# Mutating a nanobody against a CENP-V/GFA domain protein

The surface this nanobody covers is a patch of strands and loops, edged by a helix, on a CENP-V/GFA domain-containing protein from Dothideales. Alanines, methionines and prolines make much of it nonpolar, with charged side chains scattered among them. All structures here are predicted, and every effect on binding is judged from a model's scoring of the interface, without measurement.

Target sequence: MAKGSCLCGDVKFEYQGEPAAKAACHCLPCRKTSGTTNSYNLMIPTDKYKILSGSLRTFTRKGDSGKDVTYNYCQNCPTVLFVQVEAMPGINIVKMGTLDDEDAYEGLGKPGMEIYTKNRPSWCDPIPGAKQKESS

Starting nanobody: QVQLQESGGGLVQPGGSLRLSCAASGTPDSIDFLGWYRQAPGKERELVASIQRDGTTYYAESVEGRFTISRDNVKNTLYLQMNSLKPEDTAMYYCRDYFDFSWGQGTQVTVSS

This is the structural model for those sequences.
């Protein structure tokens, strides 16, 4: 079980079990929402994820596939908690940085996949051992 | 481009068993199995089971204890063993890799007396 929250603490969540997958995404939308070169994502089955408290707002855009991408973010602060994509039903894409445990990154280990690597800057090294996809 | 081929469906009586297979082909770098989805008539697709390369699994509550997902990394094949089948398991079953936005033909599972 893992717990997380937004920057202001208003939204709190938890999920059960291990992530179904872990991926880094270098697409432009992920750069904009994270404020860095990529985002680190945990694929959590929706029925294993729950909001414990707080209020979320949503923003929906079309992804490259033409399917909806819906961002779930805190109504009070800029934190995106998770994303749902119509192309991957039944999965909450949880932003790894929203986990509260300071040691969570070590416990989860590195992502097994990087996508949109065509956008990775030359000064960023690939994650060792991760599968590399130029787009999604 | 990843190409996935589902097989192993069929007509079975309640309480019966089936084993689904998903053979993957295409560029090696684009192949990493997510798992199995199903779609019953008039319903949306739902995630049934997933498996990571390290063997970590997820099962939908409706199938837990009855279905077993597995993968063979040498044959690049994903399996779904379905035991104690019920009429509500009737659906078209699809396998997926990560971030593949197209659906294949699937394999039909029909559970009826």
């Amino acid at each position: 079980m893992a717990k997380g929250s937004c920057l202001c603490g208003d939204v709190k969540f938890e999920y059960q079990g291990e992530p179904a997958a872990k991926a880094a995404c270098h697409c432009l939308p992920c750069r904009k929402t994270s404020g860095t070169t990529n985002s680190y994502n945990l694929m959590i089955p929706t029925d294993k994820y729950k909001i414990l408290s707080g209020s979320l707002r949503t923003f929906t855009r079309k992804g490259d596939s033409g399917k909806d991408v819906t961002y779930n973010y805190c109504q009070n602060c800029p934190t995106v908690l998770f994303v749902q994509v119509e192309a991957m039903p039944g999965i909450n894409i949880v932003k790894m940085g929203t986990l509260d445990d300071e040691d969570a990154y070590e416990g989860l280990g590195k992502p097994g996949m990087e996508i949109y690597t065509k956008n990775r800057p030359s000064w960023c090294d690939p994650i060792p051992g991760a599968k590399q996809k130029e787009s999604s | 481009q990843v190409q996935l081929q589902e097989s192993g469906g069929g007509l079975v009586q309640p309480g019966g068993s089936l084993r689904l297979s998903c053979a993957a082909s295409g560029t090696p770098d684009s192949i990493d199995f997510l798992g199995w989805y199903r779609q019953a008539p008039g319903k949306e697709r739902e995630l049934v089971a997933s498996i990571q390369r390290d063997g970590t699994t997820y099962y939908a509550e409706s199938v837990e204890g009855r279905f077993t997902i597995s993968r063979d990394n040498v044959k690049n094949t994903l399996y779904l063993q379905m035991n104690s089948l019920k009429p509500e398991d009737t659906a078209m079953y699809y396998c997926r890799d990560y971030f593949d936005f197209s659906w294949g033909q699937g394999t039909q599972v029909t559970v009826s007396s």

Each trial mutates the baseline, the best design so far, which is initially the starting nanobody. CDR1, CDR2 and CDR3 are the binder's three variable loops.

## Trial 1: R53W + F99Q

R53W + F99Q leaves computed binding about unchanged, so the baseline stays. In CDR2, Trp53 packs against target Lys131, removing a pairing of like charges. In CDR3, Phe99 lies on a largely nonpolar target patch including Met43, Met88 and Met113, whereas Gln99 only grazes target Lys133 and Ser136. A gain and a loss may cancel.

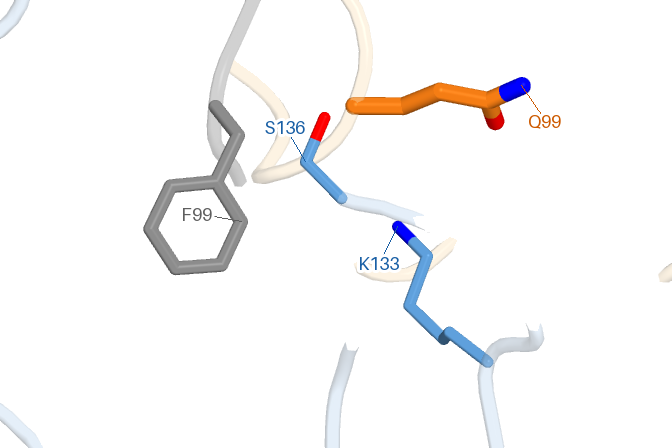
F99Q near target Lys133 and Ser136, with the old binder overlaid on the new pose (old side chain gray, new orange, target blue). Each close-up shows one of several predicted models, with close polar atoms joined by dashes; some don't hold up in repeat predictions, and the text doesn't count them.

## Trial 2: Y98Q + F99Y

Y98Q + F99Y is predicted to impair binding. The baseline's Tyr98 hydrogen-bonds to the target's Ala20 backbone and rests against Ala21 and Met113. The variant cannot be placed reliably, but making both CDR3 residues more polar plausibly suits this nonpolar surface poorly.

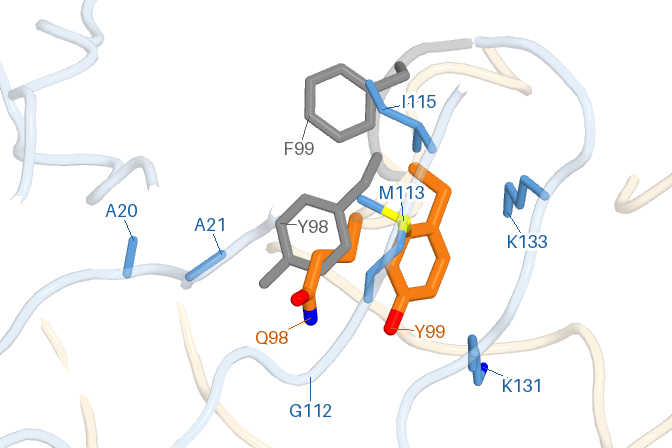
Y98Q + F99Y with target Ala20, Ala21, Met113 and Ile115.

## Trial 3: P28L + S50M + F101Y

With P28L + S50M + F101Y, computed binding goes down. Binder Pro28 and Ser50 only skim the target, while Phe101 in CDR3 meets target Ser65, Ala87 and Ser136. The variant's pose is uncertain, so the loss cannot be assigned to added bulk or the new hydroxyl.

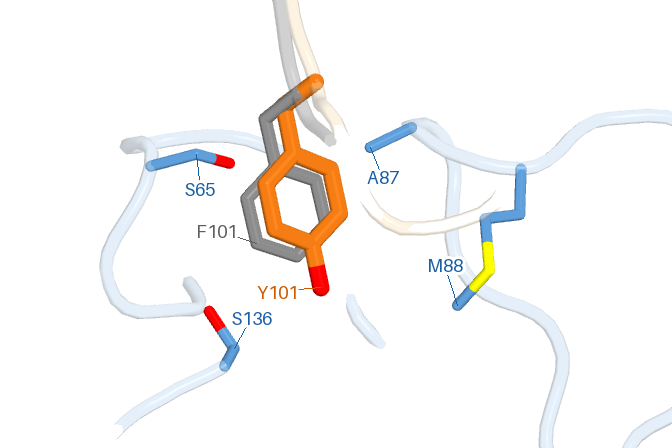
F101Y with target Ser65, Ala87 and Ser136.

## Trial 4: P28T + D100R

P28T + D100R is inferior by the score. Binder Pro28 only brushes target Lys131, and Asp100 in CDR3 has no stable partner. The charge reversal might disturb its loop, but the variant has no dependable pose, and contacts do not explain the result.

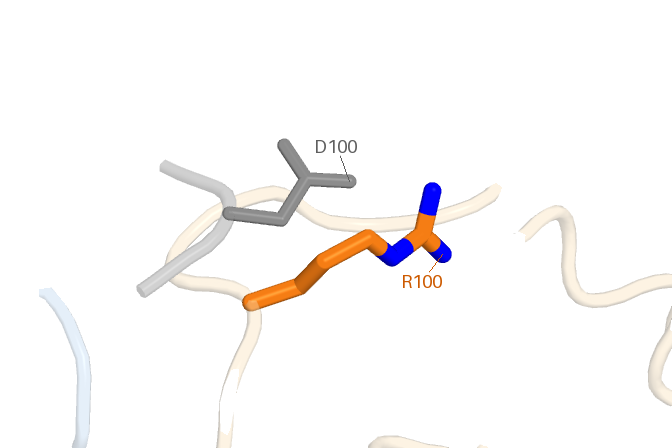
D100R, with no target residue close enough to draw.

## Trial 5: I31N + T56Y + Y58T

After I31N + T56Y + Y58T, the modelled interaction gets weaker. In the baseline, Ile31 makes a backbone hydrogen bond to target Lys131, and Thr56 hardly reaches target Glu18. Tyr58 in CDR2 covers target Pro45, Asp47 and Lys48 and hydrogen-bonds to Asp47. Threonine is probably too short to replace it, though the new geometry is unresolved and no mutation is isolated.

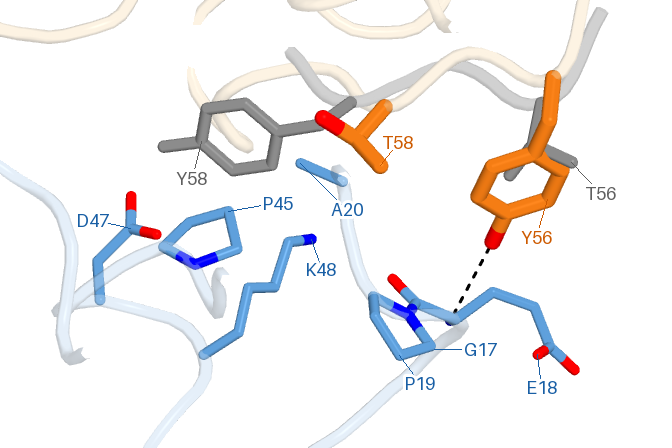
T56Y + Y58T with target Glu18, Pro45, Asp47 and Lys48.

## Trial 6: L34M + T56V + F99I

L34M + T56V + F99I is predicted to bind more weakly. Binder Leu34 and Phe99 both touch target Met88 in the baseline. Their replacements remain hydrophobic yet yield no convincing pose, suggesting that shape may matter alongside polarity.

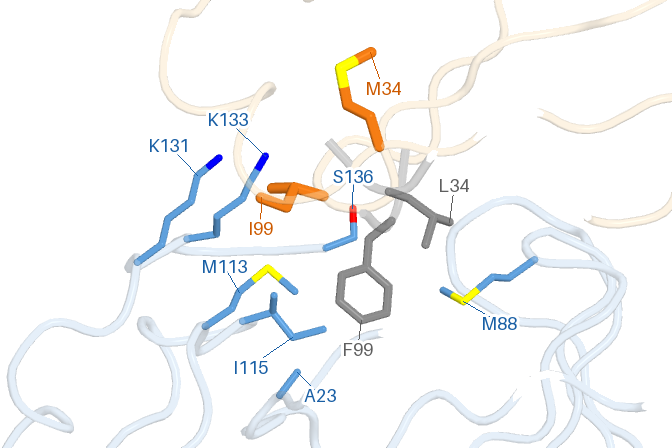
L34M + F99I with target Ala23, Met88 and Met113.

## Trial 7: D32S + Y58F + Y98V

D32S + Y58F + Y98V lowers computed binding. Binder Asp32, which lies against target Met113 and Lys131, is shortened, and the tyrosine hydroxyls that can bond to target Asp47 and Ala20 disappear. With the variant's placement uncertain, any of these could contribute.

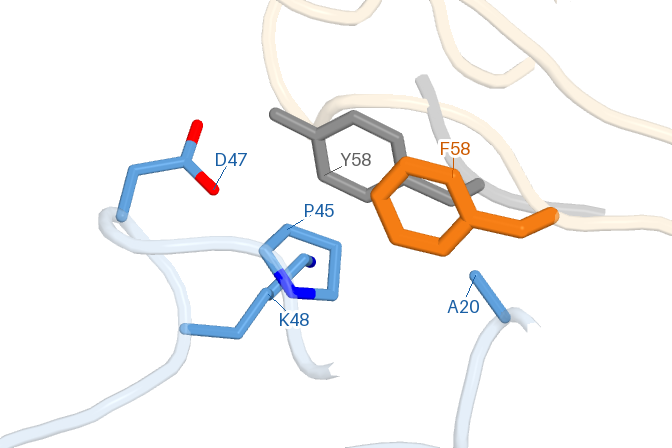
Y58F with target Pro45, Asp47 and Lys48.

## Trial 8: P28I + I31F + D32N

P28I + I31F + D32N is predicted to impair binding. All three CDR1 positions lie near target Lys131 in the baseline. Adding bulk and removing a negative charge beside that lysine may be unfavorable, although no reliable structure confirms this.

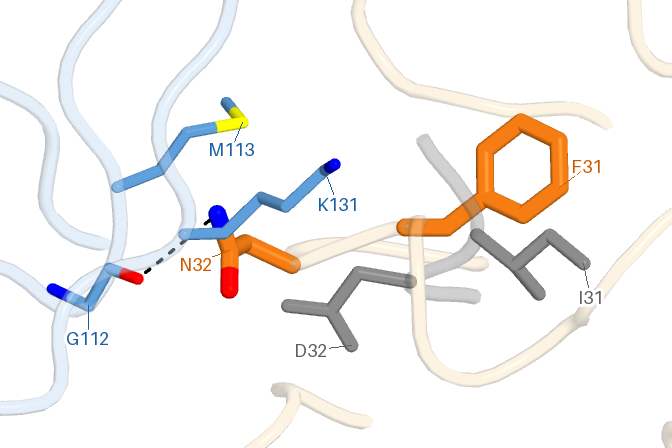
I31F + D32N with target Gly112, Met113 and Lys131.

## Trial 9: Q52M + Y58F

Q52M + Y58F weakens the modelled interaction. In CDR2, Gln52 hydrogen-bonds to the target's Pro19 backbone, and Tyr58 to target Asp47. Neither new side chain can donate a hydrogen bond, which may be why the variant finds no well-defined position.

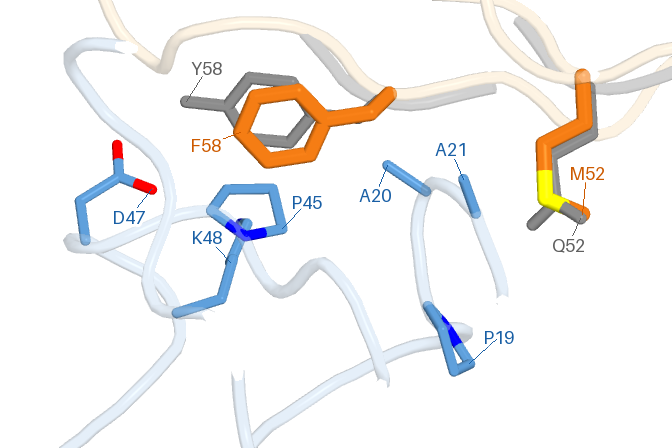
Q52M + Y58F overlaid on the earlier pose, with target Pro19, Ala20 and Asp47.

## Trial 10: D32L + D100E

D32L + D100E is inferior by the score. Binder position 100 keeps its charge, while position 32 again loses an acid beside target Lys131. That loss is a plausible cause, but the new contacts cannot be read with confidence.

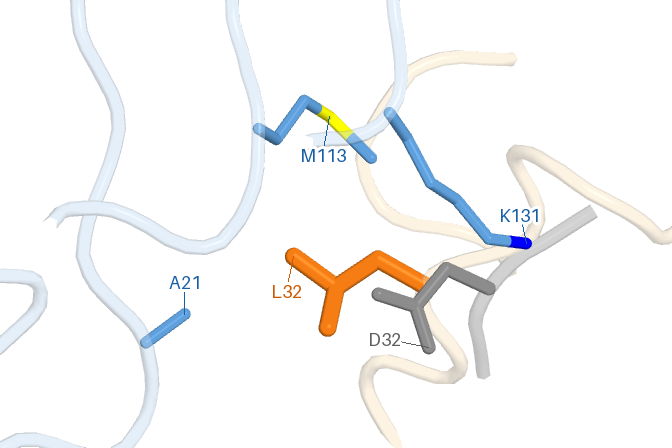
D32L overlaid on the earlier pose, with target Ala21, Met113 and Lys131.

## Trial 11: D29E + T56V

D29E + T56V is about equal by the score, and the starting nanobody remains the baseline. Binder Glu29 brushes target Lys131 as Asp29 does, and Val56 gives up a faint contact with target Glu18. Such marginal contacts apparently matter little.

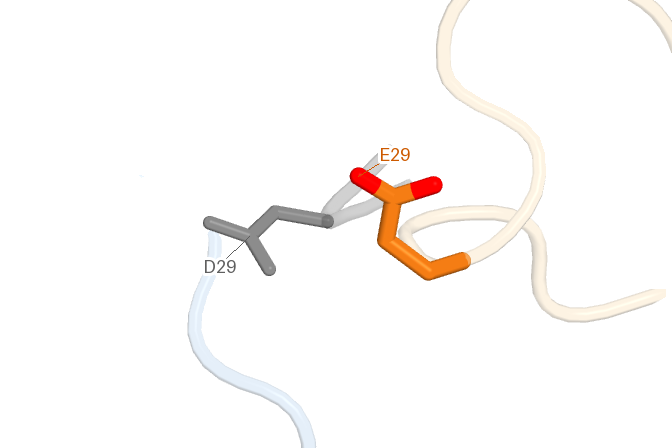
D29E, with the old binder overlaid on the new pose and no target residue near enough to draw.

## Trial 12: D32E + Q52N + F101K

D32E + Q52N + F101K is predicted to improve binding and becomes the baseline. Binder Glu32 stays acidic but touches target Met113 and Lys131 more lightly, and Asn52 preserves the bond to the target's Pro19 backbone. Lys101 trades the ring's broader packing for a hydrogen bond to target Ser136. Elsewhere, binder Arg53 now lies against Lys131. The new bond may help, but the gain belongs to the set.

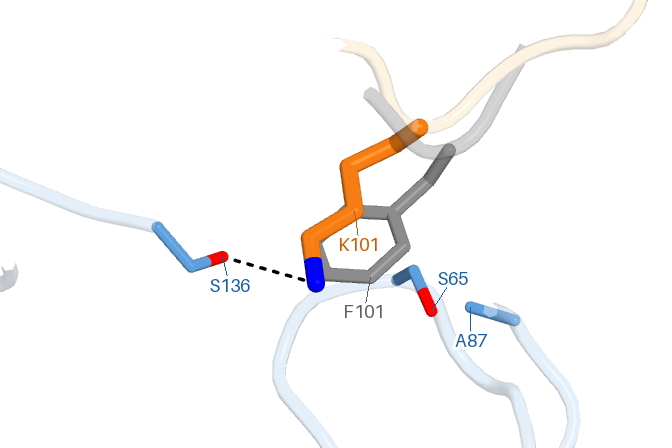
F101K with target Ser65, Ala87 and Ser136.

## Trial 13: D29N + E32D + N52E

With D29N + E32D + N52E, computed binding goes down sharply. In this baseline, Asp29 makes a backbone hydrogen bond to target Lys131, and Asn52 bonds to target Pro19. E32D restores the starting residue, while a charged Glu52 cannot donate to a backbone carbonyl. That mismatch is only a suspect, since the variant's pose is unreliable.

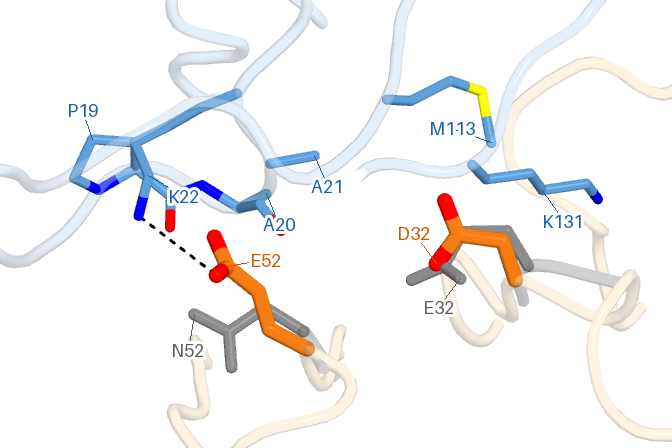
E32D + N52E with target Pro19, Ala20, Met113 and Lys131.

## Trial 14: L34F + F99N

L34F + F99N is predicted to bind more weakly. Binder Phe34 packs against target Ile91, where Leu34 only grazes target Met88. Asn99 gains a hydrogen bond to target Lys133 but abandons Met113 and Ile115, and binder Arg53 loses its packing with target Lys131. The new contacts seem not to repay the lost ones.

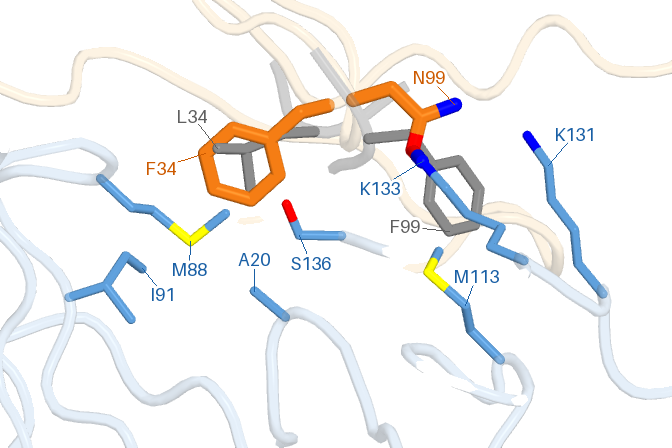
L34F + F99N with target Met88, Ile91, Met113 and Lys133.

## Trial 15: D29G + N52V

D29G + N52V makes the modelled interaction much weaker. Valine cannot reproduce binder Asn52's hydrogen bond to target Pro19, and glycine may loosen CDR1 where it meets target Lys131. Both explanations are inferences, as no trustworthy pose emerges.

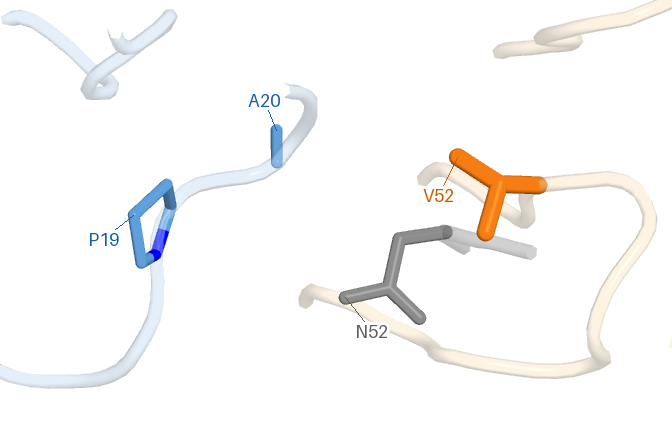
N52V with target Pro19 and Ala20.

## Trial 16: E32L + Y58L + Y98R

E32L + Y58L + Y98R is far inferior by the score. It removes the acid near target Lys131 and the tyrosine bonded to target Asp47, and introduces a charge where binder Tyr98 meets target Ala21, Met88 and Met113. Each could hurt, and the variant's arrangement remains undetermined.

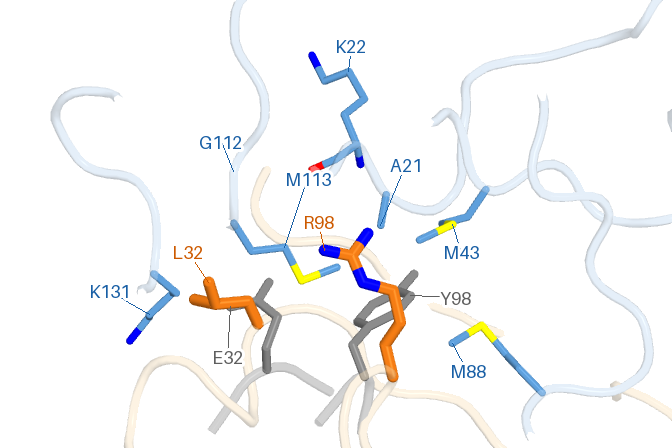
E32L + Y98R overlaid on the earlier pose, with target Ala21, Met88, Met113 and Lys131.

## Trial 17: F33L + R96K

F33L + R96K is predicted to bind more tightly, and both mutations join the baseline. In CDR1, Phe33 has no consistent target contact, but Leu33 settles against target Ala20 and Ala21. In CDR3, Lys96 loses Arg96's hydrogen bond to the target's Ala87 backbone. Binder Phe99 also exchanges target Ile115 and Lys133 for Ala23. Covering the alanines may outweigh the lost bond.

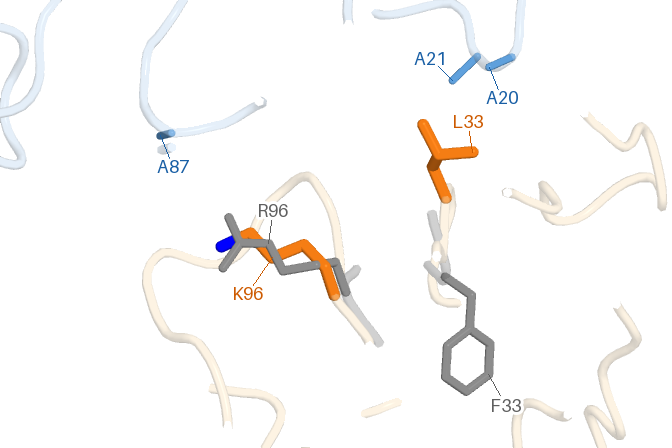
F33L + R96K with target Ala20, Ala21 and Ala87.

## Trial 18: R53Y + Y98I

With R53Y + Y98I, computed binding goes up greatly, and both mutations are kept. Binder Arg53, by now hydrogen-bonded to the backbone of target Gly112 and Gly129, gives way to a tyrosine lying against target Lys131. Ile98 retains Tyr98's contact with target Met88 but not Ile91. Binder Glu32 gains a salt bridge to Lys131. Replacing a cation with a ring may help that lysine pair with the acid, though neither mutation is tested alone.

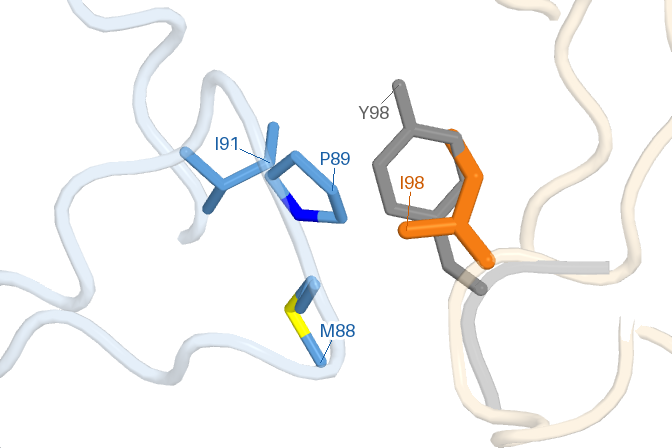
Y98I with target Met88, Pro89 and Ile91.

## D32E + F33L + Q52N + R53Y + R96K + Y98I + F101K

The best design combines trials 12, 17 and 18. Its interface is confidently modelled, and it is far superior to the start by the score.

Final nanobody: QVQLQESGGGLVQPGGSLRLSCAASGTPDSIELLGWYRQAPGKERELVASINYDGTTYYAESVEGRFTISRDNVKNTLYLQMNSLKPEDTAMYYCKDIFDKSWGQGTQVTVSS

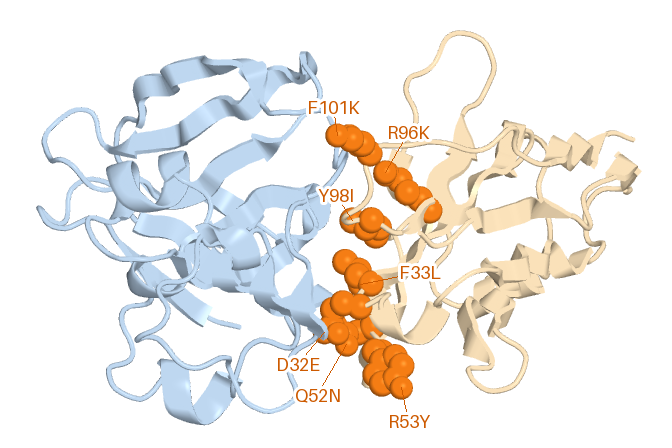
The final complex, with the target pale blue, the binder pale orange and side chains that differ from the start as orange spheres.

The predictions favor nonpolar cover for the target's alanines and methionines: binder Leu33 on Ala20 and Ala21, Ile98 on Met88, and Phe99 across Ala21, Ala23, Met43, Met88 and Met113. The binder's framework residues Tyr37, Leu47 and Trp103, never mutated here, extend this cover to target Pro89 and Ile91.

Around that core, they favor an acid at binder position 32 and an aromatic ring at 53 for target Lys131, an amide at 52 for the target backbone at Pro19 and Ala20, and tyrosine at 58 for target Asp47. Lysines are accommodated at binder positions 96 and 101.

The changes to avoid are removing the binder's acid at 32, amide at 52 or tyrosine at 58, each of which always accompanies weaker predicted binding. No variant replacing Phe99 improves on its baseline either. Because every trial combines mutations, these preferences describe side chains working together.